Substitutions in an antibody Fv directed at a stress responsive A/B barrel domain

The target is a stress responsive A/B barrel domain from Eubacteriales: MVRHVIIWDLKEGLTDRESVKAEIKQKLEALAGVVPGLAEIHVYTDLLDSSKGDLMLDSLFESREALAGYQIHPEHLKAAEVVRGAASHRSCADIEI

The starting Fv is: VH: QVQLVESGGGVVQPGRSLRLSCAASGFKLRSSNMHWVRQAPGKGLEWVAVILNVGDVPYSVDSVKGRFTISRDNSKNTLFLQMNSLRAEDTAVYYCAKDDDEFDEAMIADVWGQGTTVTVSS VL: QSVLTQPPSVSAAPGQKVTISCSGSSSNTDVLFVSWYQQLPGTAPKLLIYDNNERPSGIPDRFSGSKSGTSTTLGITGLQTGDEADYYCGTDPSYDTPDVFGGGTKLTVL

The two are predicted to dock like this:
Amino acid sequence: MVRHVIIWDLKEGLTDRESVKAEIKQKLEALAGVVPGLAEIHVYTDLLDSSKGDLMLDSLFESREALAGYQIHPEHLKAAEVVRGAASHRSCADIEI
Amino acid sequence: QVQLVESGGGVVQPGRSLRLSCAASGFKLRSSNMHWVRQAPGKGLEWVAVILNVGDVPYSVDSVKGRFTISRDNSKNTLFLQMNSLRAEDTAVYYCAKDDDEFDEAMIADVWGQGTTVTVSS
Amino acid sequence: QSVLTQPPSVSAAPGQKVTISCSGSSSNTDVLFVSWYQQLPGTAPKLLIYDNNERPSGIPDRFSGSKSGTSTTLGITGLQTGDEADYYCGTDPSYDTPDVFGGGTKLTVL
């Protein structure tokens, strides 16, 4: 299985940052049961003050092929639009477990 | 500095094969999604294929599926396009392009090679 | 499925402003991100704009992008003779999006 973790920084000056975080969480988590091989997906919006980021994706895929298919899946691309419009920086870690 | 250099183009008859190479320097190929884009004489750009950095999974345009195979050798930092069953409509300049690493799903081709020419004539 | 439509040509005098449109035709046009590429005669394409309005390092601010509804626009101010080129908009490939690039726009600087 492959764990795919993303930490995003949001752009400065976003109107209603909490609403933006909630929209990102809703749209990404809605991919559950839609994207083939996506076993778990969670978006965390209330990070501890020690964090160096604004929100975190923690997802689990059945295989590397499932993760690759997710990247170009039409429904993921629609969800990713909100993130690309709101995020200034992204860090990614992929691990095989 | 990041560079891409294509090679392997030439003149071939319909039904034959060619293998294009794209030598990368200044970055690790395995860290990026890599694309092939072609341009027929006097025409616009046409996306051909991508190989994703995760799992080396290839995707291609329908017109080349089953005929073209994108691949890479990460130990040689080289991208390939194996082109089988070539047709006259495959005549083009073929570019390799490096995707920006910032967003995995995006096609943001920030570095391009200078291209290699493929001519398929009967 | 998205088809990106560009005007085949535009022209303007040196020092003026020109805009080039890129319009999607799919039901999902509001979710598209558009990149812009410049292709000078006899050269490879070069990235000018990504994510509708972001400029890579090294691209001067006289190149700009914007999106309104289903249409994305490249703007070029202070036109120079060296800006004479073909300009392509592009979007993200997907299972359902076989046409990644627009047809291209030839800019003539008169």
């Amino acid at each position: 299985m492959v764990r795919h973790v993303i930490i995003w920084d949001l752009k400065e000056g976003l109107t209603d940052r909490e609403s933006v975080k909630a929209e990102i969480k809703q749209k990404l988590e809605a991919l559950a049961g839609v994207v083939p091989g996506l076993a778990e997906i969670h978006v965390y919006t209330d990070l501890l003050d020690s964090s160096k980021g604004d929100l975190m994706l923690d997802s689990l895929f059945e295989s590397r092929e499932a993760l690759a298919g997710y990247q170009i899946h039409p429904e993921h691309l629609k969800a990713a639009e909100v993130v690309r419009g709101a995020a200034s920086h992204r860090s990614c870690a992929d691990i095989e477990i | 500095q990041v560079q891409l250099v294509e090679s392997g183009g030439g003149v071939v008859q319909p039904g034959r094969s060619l293998r294009l190479s794209c030598a990368a320097s200044g970055f690790k190929l395995r860290s990026s999604n890599m694309h092939w884009v072609r341009q027929a004489p006097g025409k616009g750009l046409e996306w051909v294929a991508v190989i994703l950095n995760v799992g080396d999974v290839p995707y291609s345009v329908d017109s080349v599926k089953g005929r073209f195979t994108i691949s890479r050798d990460n130990s040689k930092n080289t991208l390939f396009l194996q082109m089988n069953s070539l047709r006259a409509e495959d005549t083009a300049v073929y570019y390799c392009a490096k995707d920006d690493d910032e967003f995995d799903e995006a096609m943001i081709a920030d570095v391009w090679g200078q291209g290699t020419t493929v001519t398929v004539s009967s | 499925q998205s088809v990106l439509t560009q005007p085949p040509s535009v022209s303007a005098a040196p020092g003026q402003k020109v805009t080039i449109s890129c319009s999607g035709s799919s039901s999902n046009t509001d979710v598209l991100f558009v990149s812009w590429y410049q292709q000078l005669p006899g050269t490879a394409p070069k990235l000018l704009i990504y994510d509708n309005n972001e400029r890579p390092s090294g691209i001067p601010d006289r190149f700009s992008g914007s999106k309104s509804g289903t249409s994305t626009t490249l703007g070029i101010t202070g036109l120079q003779t060296g800006d004479e080129a073909d300009y392509y908009c592009g979007t993200d490939p997907s299972y359902d999006t076989p046409d990644v690039f627009g047809g291209g726009t030839k800019l003539t600087v008169l």

Numbering is sequential along each chain; binder residues carry VH or VL, and unprefixed residues are the target's. All structures and effects on binding are computed, not measured.

The site is a mostly helical face with an adjoining strand. VH CDR-H2 and VL CDR-L3 cover a largely nonpolar patch of L67, A68, I72 and P74, while acidic residues of VH CDR-H3 and the VL loops pair with K11, R84 and R90.

Round 1 makes VL Y95R, replacing a CDR-L3 ring that rests against I72, H73 and P74. Once it is made, the binder is predicted to grip about as tightly as the starting Fv, which remains the working design. The arginine keeps only I72, and VH V54 shifts from A68 to R64. The ring's other contacts appear dispensable in this background.

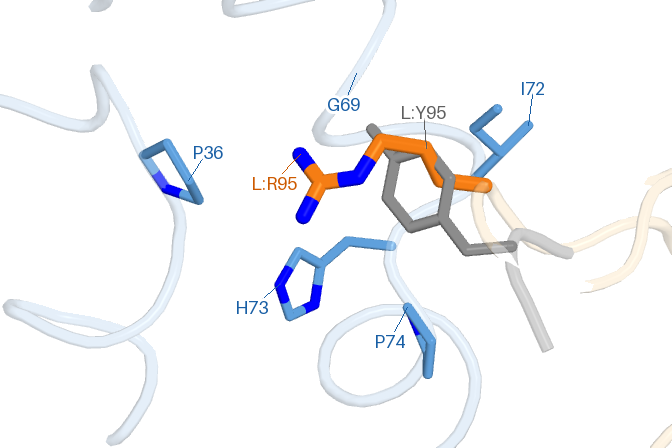
VL Y95R near I72, H73 and P74, with the old side chain gray, the new one orange and target residues blue. Dashes in these pictures mark polar contacts in a single prediction; only those that persist from model to model count as bonds in the text.

Round 2, VH E102D, shortens a CDR-H3 acid that hydrogen-bonds to the R90 backbone. In this variant, modelled binding is about as strong as in the working design. The aspartate scarcely reaches R90, suggesting that the hydrogen bond contributes little.

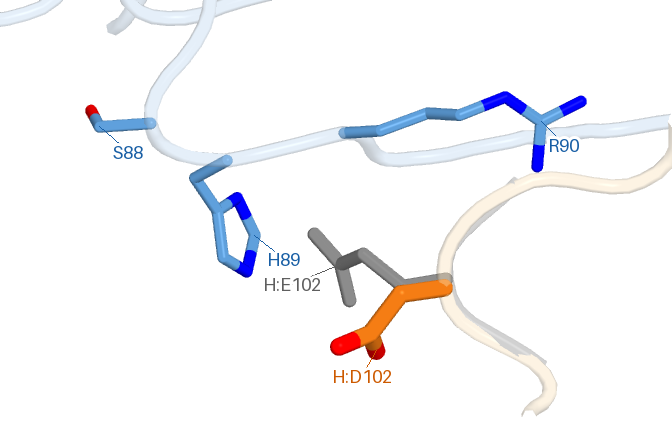
VH E102D beside S88, H89 and R90.

Round 3 is VH Y59I/VL D96E; the tyrosine lies against I72 and the aspartate grazes P74. Under this pair, the interface is expected to become neither stronger nor weaker. Both replacements preserve those contacts, so an aliphatic side chain may cover this side of I72 adequately.

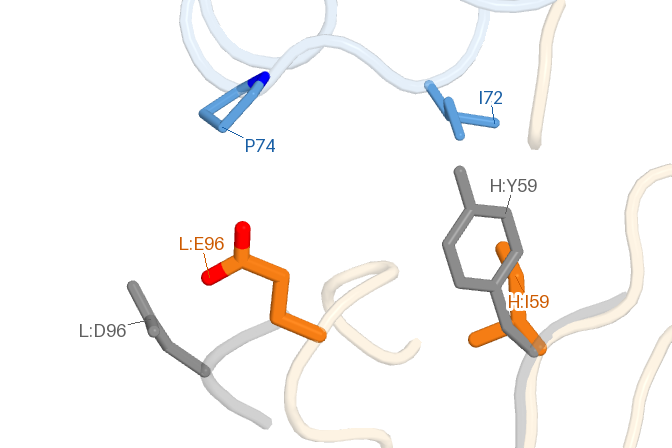
VH Y59I/VL D96E near I72 and P74, with the old binder laid onto the new pose.

Round 4, VL S94H, enlarges a CDR-L3 serine at the fringe of I72, P74 and L77. With histidine in place, the predicted grip roughly matches the working design's. The ring only brushes I72 and apparently adds no useful packing.

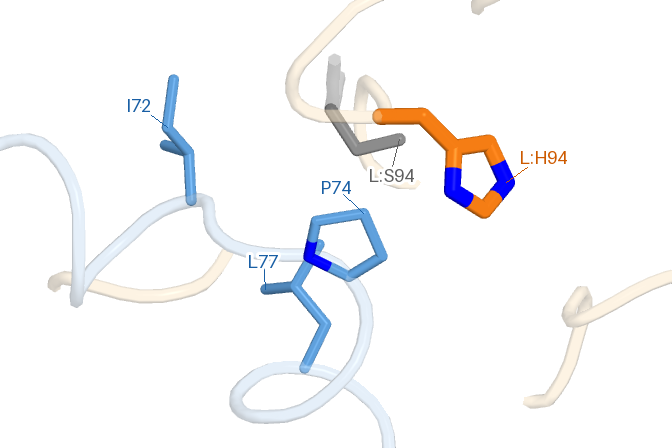
VL S94H near I72, P74 and L77.

Round 5, VL F33L, replaces a CDR-L1 ring lying against E81 and R84. In this variant, computed binding is stronger, and it becomes the working design. Leucine retains both partners, while VH E105 gains a salt bridge to R84, VH F103 reaches R90 and VL D92 meets L77. The smaller side chain plausibly lets neighbouring loops settle around R84.

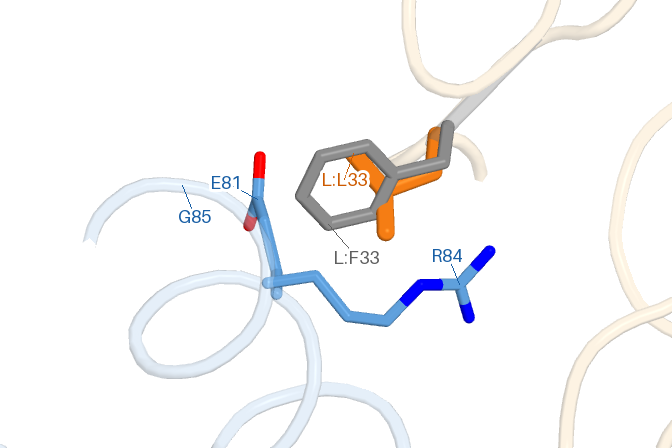
VL F33L beside E81, R84 and G85.

Round 6 is VH V54Q/VL D92Y. The valine contacts L67 and A68; the aspartate touches L77 and forms a salt bridge with R84. Under this pair, the interface is predicted to become much weaker. Glutamine keeps L67 and hydrogen-bonds to the target's D94, but tyrosine merely skims I72. Losing the R84 bridge is a likely cause, although neither substitution is tested alone.

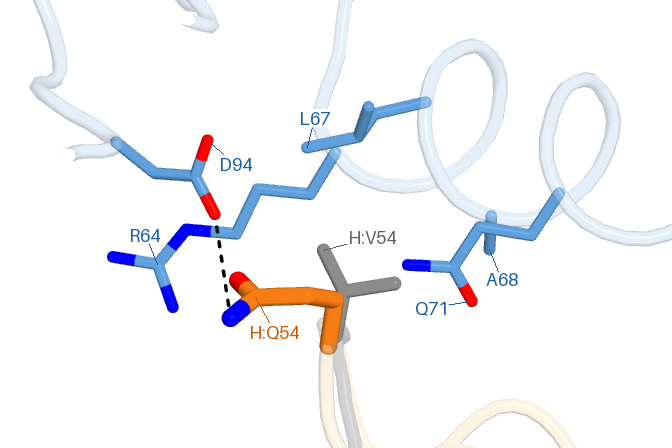
VH V54Q among R64, L67, A68, Q71 and D94.

Round 7, VH F103Q/VL D51W, replaces a ring against R84 and R90 and a CDR-L2 aspartate paired with R84. Once both are made, the binder is expected to grip far more loosely than the working design. The complex cannot be modelled reliably, but exchanging a charged partner of R84 for a bulky indole may contribute.

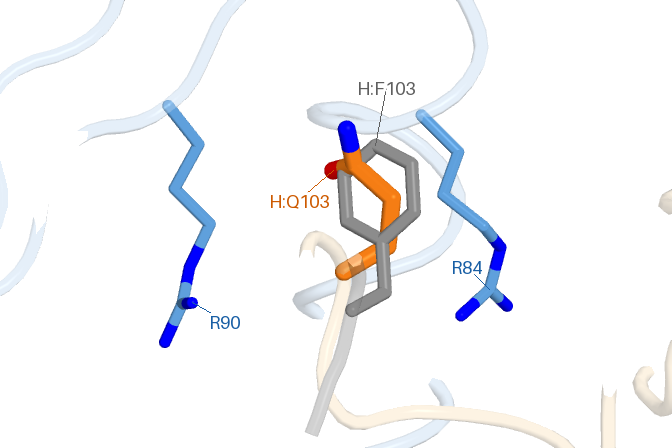
VH F103Q near R84 and R90.

Round 8, VH F103N/M107Q, changes the same ring together with a CDR-H3 methionine that has no stable target contact. In this variant, predicted binding is stronger, and both substitutions join VL F33L in the working design. Asparagine retains R84 but not R90, and glutamine lightly touches R84. VH D104 now hydrogen-bonds to H4 and contacts I6, and VH V54 reaches R64. The more polar loop may seat better against the target's strands, though the credit cannot be divided between the substitutions.

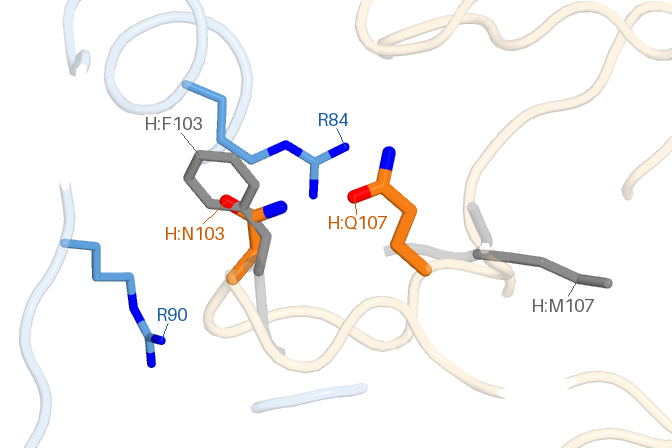
VH F103N/M107Q near R84 and R90.

Round 9 repeats VL Y95R. The tyrosine, still against I72, H73 and P74, now also makes a hydrogen bond to H73 and a backbone-to-backbone one with I72. Under this substitution, the modelled interface becomes much weaker. No dependable pose emerges; the contrast with round 1 suggests that the working design has come to rely on this tyrosine.

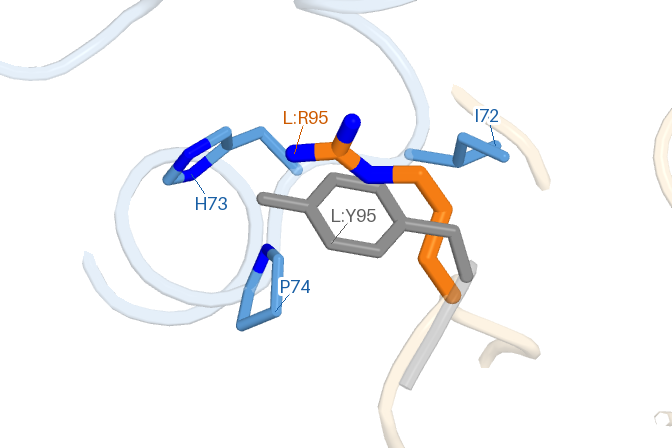
VL Y95R beside I72, H73 and P74.

Round 10, VH E102Q/VL D51W, removes one acid now grazing R90 and another nestled against R84 in a salt bridge. With both gone, the predicted grip is far looser, and the binder's placement is uncertain. VL D51W, shared with round 7, is the likelier culprit but is not isolated.

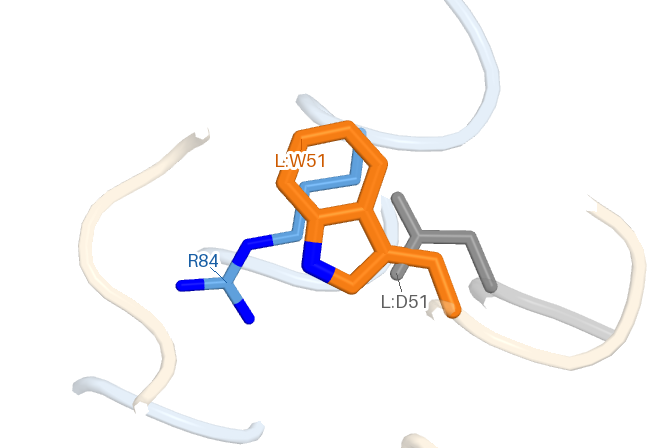
VL D51W beside R84.

Round 11, VL D51E, lengthens that partner of R84 by a methylene while preserving its charge. In this variant, computed binding is much weaker than in the working design. New contacts cannot be assigned, but charge alone seems insufficient: the position probably requires aspartate's short reach.

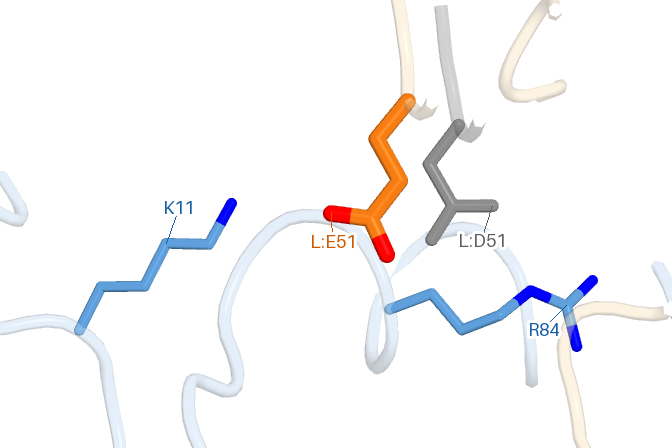
VL D51E near K11 and R84.

Round 12, VH E105D, shortens a glutamate that lies along H76, L77 and A80, hydrogen-bonds to H76 and pairs with R84. Under this substitution, the interface is expected to weaken. Aspartate keeps the salt bridge and sits against L77 and R84 but loses H76 and A80, so here the extra length appears useful.

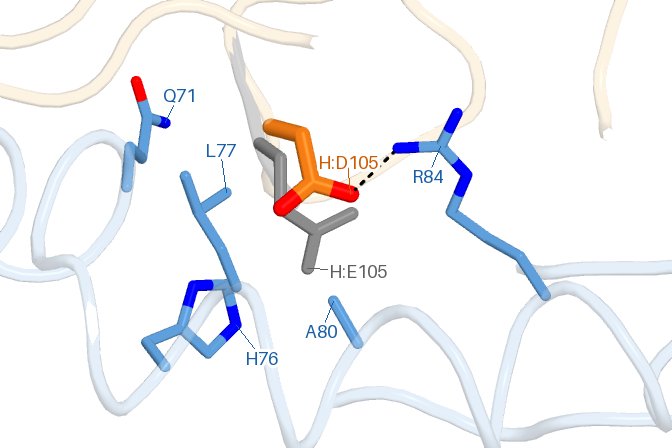
VH E105D among Q71, H76, L77, A80 and R84.

Round 13 is VL N28D/S94V. The CDR-L1 asparagine touches and hydrogen-bonds to K78, and the serine now rests on P74. Once both are replaced, the binder is predicted to hold far more loosely. An acid near lysine might seem favorable, but without a trustworthy pose the loss remains unexplained.

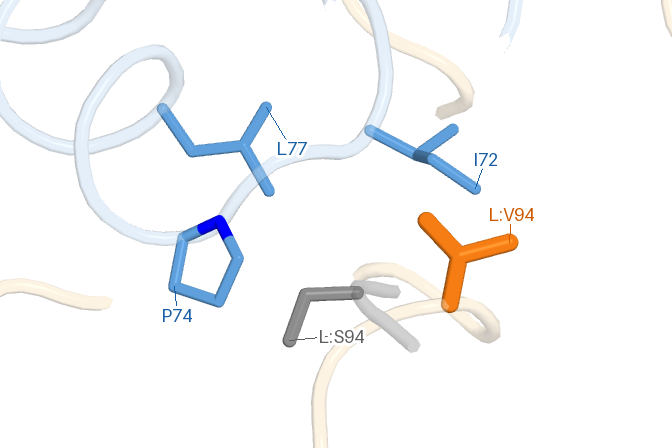
VL S94V near I72, P74 and L77.

Round 14, VL V31T/D96N, alters a CDR-L1 valine against K78 and a CDR-L3 aspartate against P74. In this variant, modelled binding is much weaker, with no well-defined arrangement of the complex. Both substitutions roughly conserve size, which points tentatively to polarity or charge at either position.

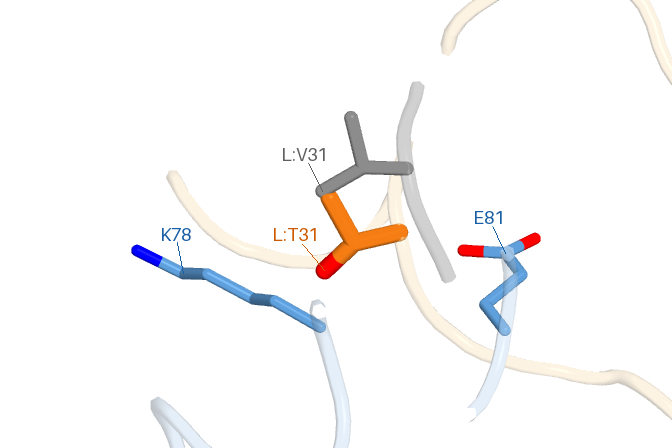
VL V31T beside K78 and E81.

Round 15, VL D96W, changes the aspartate against P74 alone. Under this substitution, the predicted interface becomes much weaker. The new contacts are unresolved, but the indole may be too large for the space beside P74, or the lost charge may matter.

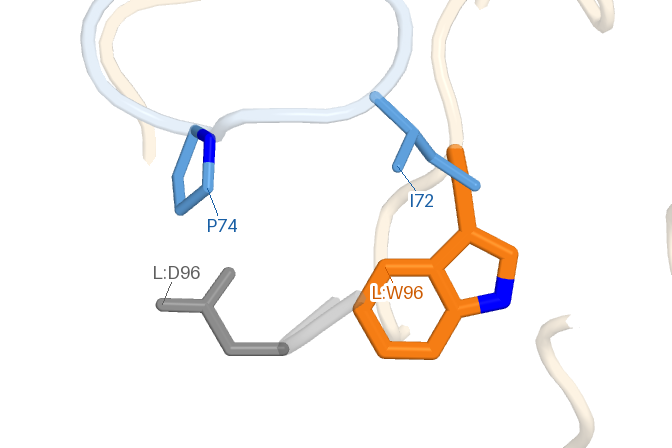
VL D96W near I72 and P74, with the variant laid onto the earlier design's pose.

Round 16, VH G55S/N103Y, replaces a CDR-H2 glycine just reaching R64 and the asparagine against R84. Once both are made, the expected grip is looser than the working design's. Serine contacts R64 and hydrogen-bonds to E65, and tyrosine keeps R84. VH D101, VH E102 and VH D104 gain contacts with R90, but VH D104 leaves Y70, VH V54 leaves R64 and VH E105 loses its hydrogen bond to H76. CDR-H3 may be shifting toward R90 at the cost of better interactions, though either substitution could be responsible.

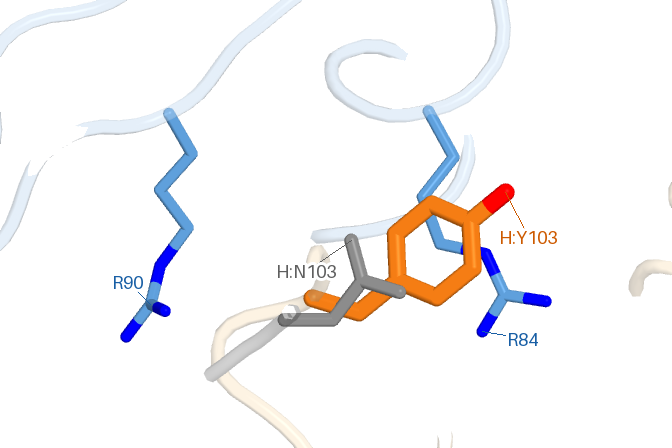
VH N103Y near R84 and R90.

Round 17, VL Y95L, replaces the tyrosine spanning I72, H73 and P74. In this variant, predicted binding is much weaker. Leucine preserves the backbone bond and packing with I72 and still touches H73, but loses P74 and the H73 hydrogen bond. VH D104 also leaves H4, I6 and Y70, while VH E105 gains a salt bridge to R90. Hydrophobicity alone apparently cannot replace the ring and its hydroxyl.

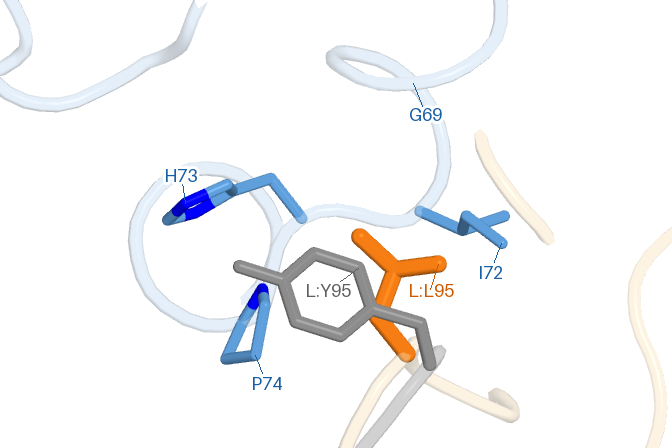
VL Y95L near G69, I72, H73 and P74.

Round 18, VH N103D, turns the amide resting on R84 into an acid of similar shape. Under this substitution, the computed interface becomes much weaker. Aspartate leaves R84 and only grazes R90. Despite the nearby arginines, another negative charge may distort an already very acidic loop.

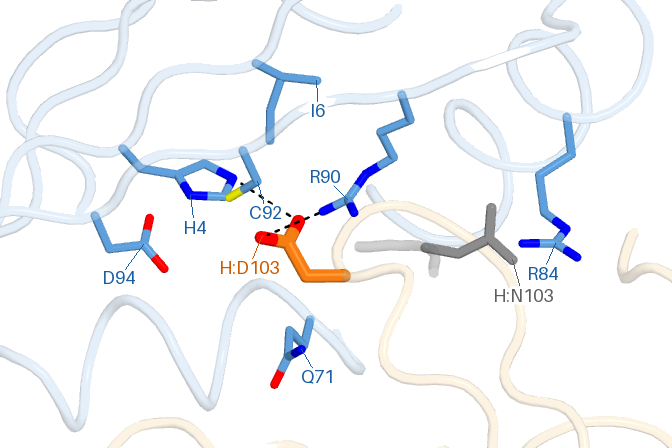
VH N103D with H4, I6, Q71, R84 and R90.

The best design is that of round 8, carrying VH F103N/M107Q and VL F33L: VH: QVQLVESGGGVVQPGRSLRLSCAASGFKLRSSNMHWVRQAPGKGLEWVAVILNVGDVPYSVDSVKGRFTISRDNSKNTLFLQMNSLRAEDTAVYYCAKDDDENDEAQIADVWGQGTTVTVSS VL: QSVLTQPPSVSAAPGQKVTISCSGSSSNTDVLLVSWYQQLPGTAPKLLIYDNNERPSGIPDRFSGSKSGTSTTLGITGLQTGDEADYYCGTDPSYDTPDVFGGGTKLTVL

It is predicted to bind far more strongly than the starting Fv, with moderate confidence in the modelled interface.

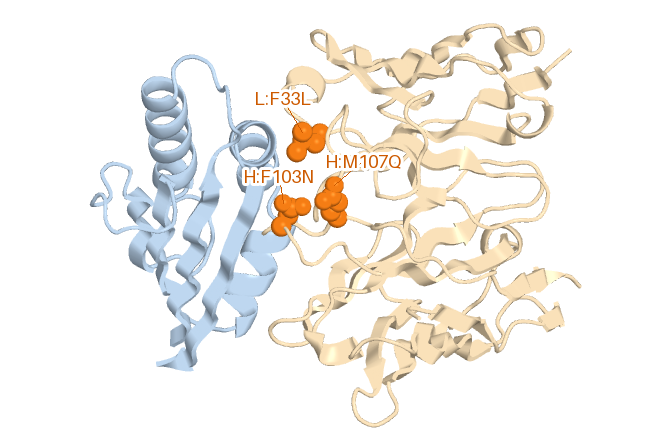
The final complex, with the target pale blue, the binder pale orange and the side chains changed from the start as orange spheres.

The predictions favor a binder that surrounds R84 with acids of suitable length: aspartate at VL 51, probably aspartate at VL 92, and glutamate at VH 105, which also reaches H76 and A80. Beside them, they prefer leucine to phenylalanine at VL 33, and the neutral amides VH N103 and VH Q107 taken together, with VH D104 engaging H4, I6 and R90. In the final design, the surface from I72 to P74 calls for tyrosine at VL 95, while nonpolar VH CDR-H2 residues cover L67, A68 and I72.

The predictions disfavor resizing the acids at VL 51 or VH 105, adding an acid at VH 103, placing arginine or leucine at VL 95, or placing tryptophan at VL 96. The VL CDR-L1 contacts with K78 may also be worth preserving, although that evidence comes only from paired substitutions. Early tolerance at VH 59, VH 102 and VL 94 deserves caution, since a substitution that is neutral in one background can be costly in another.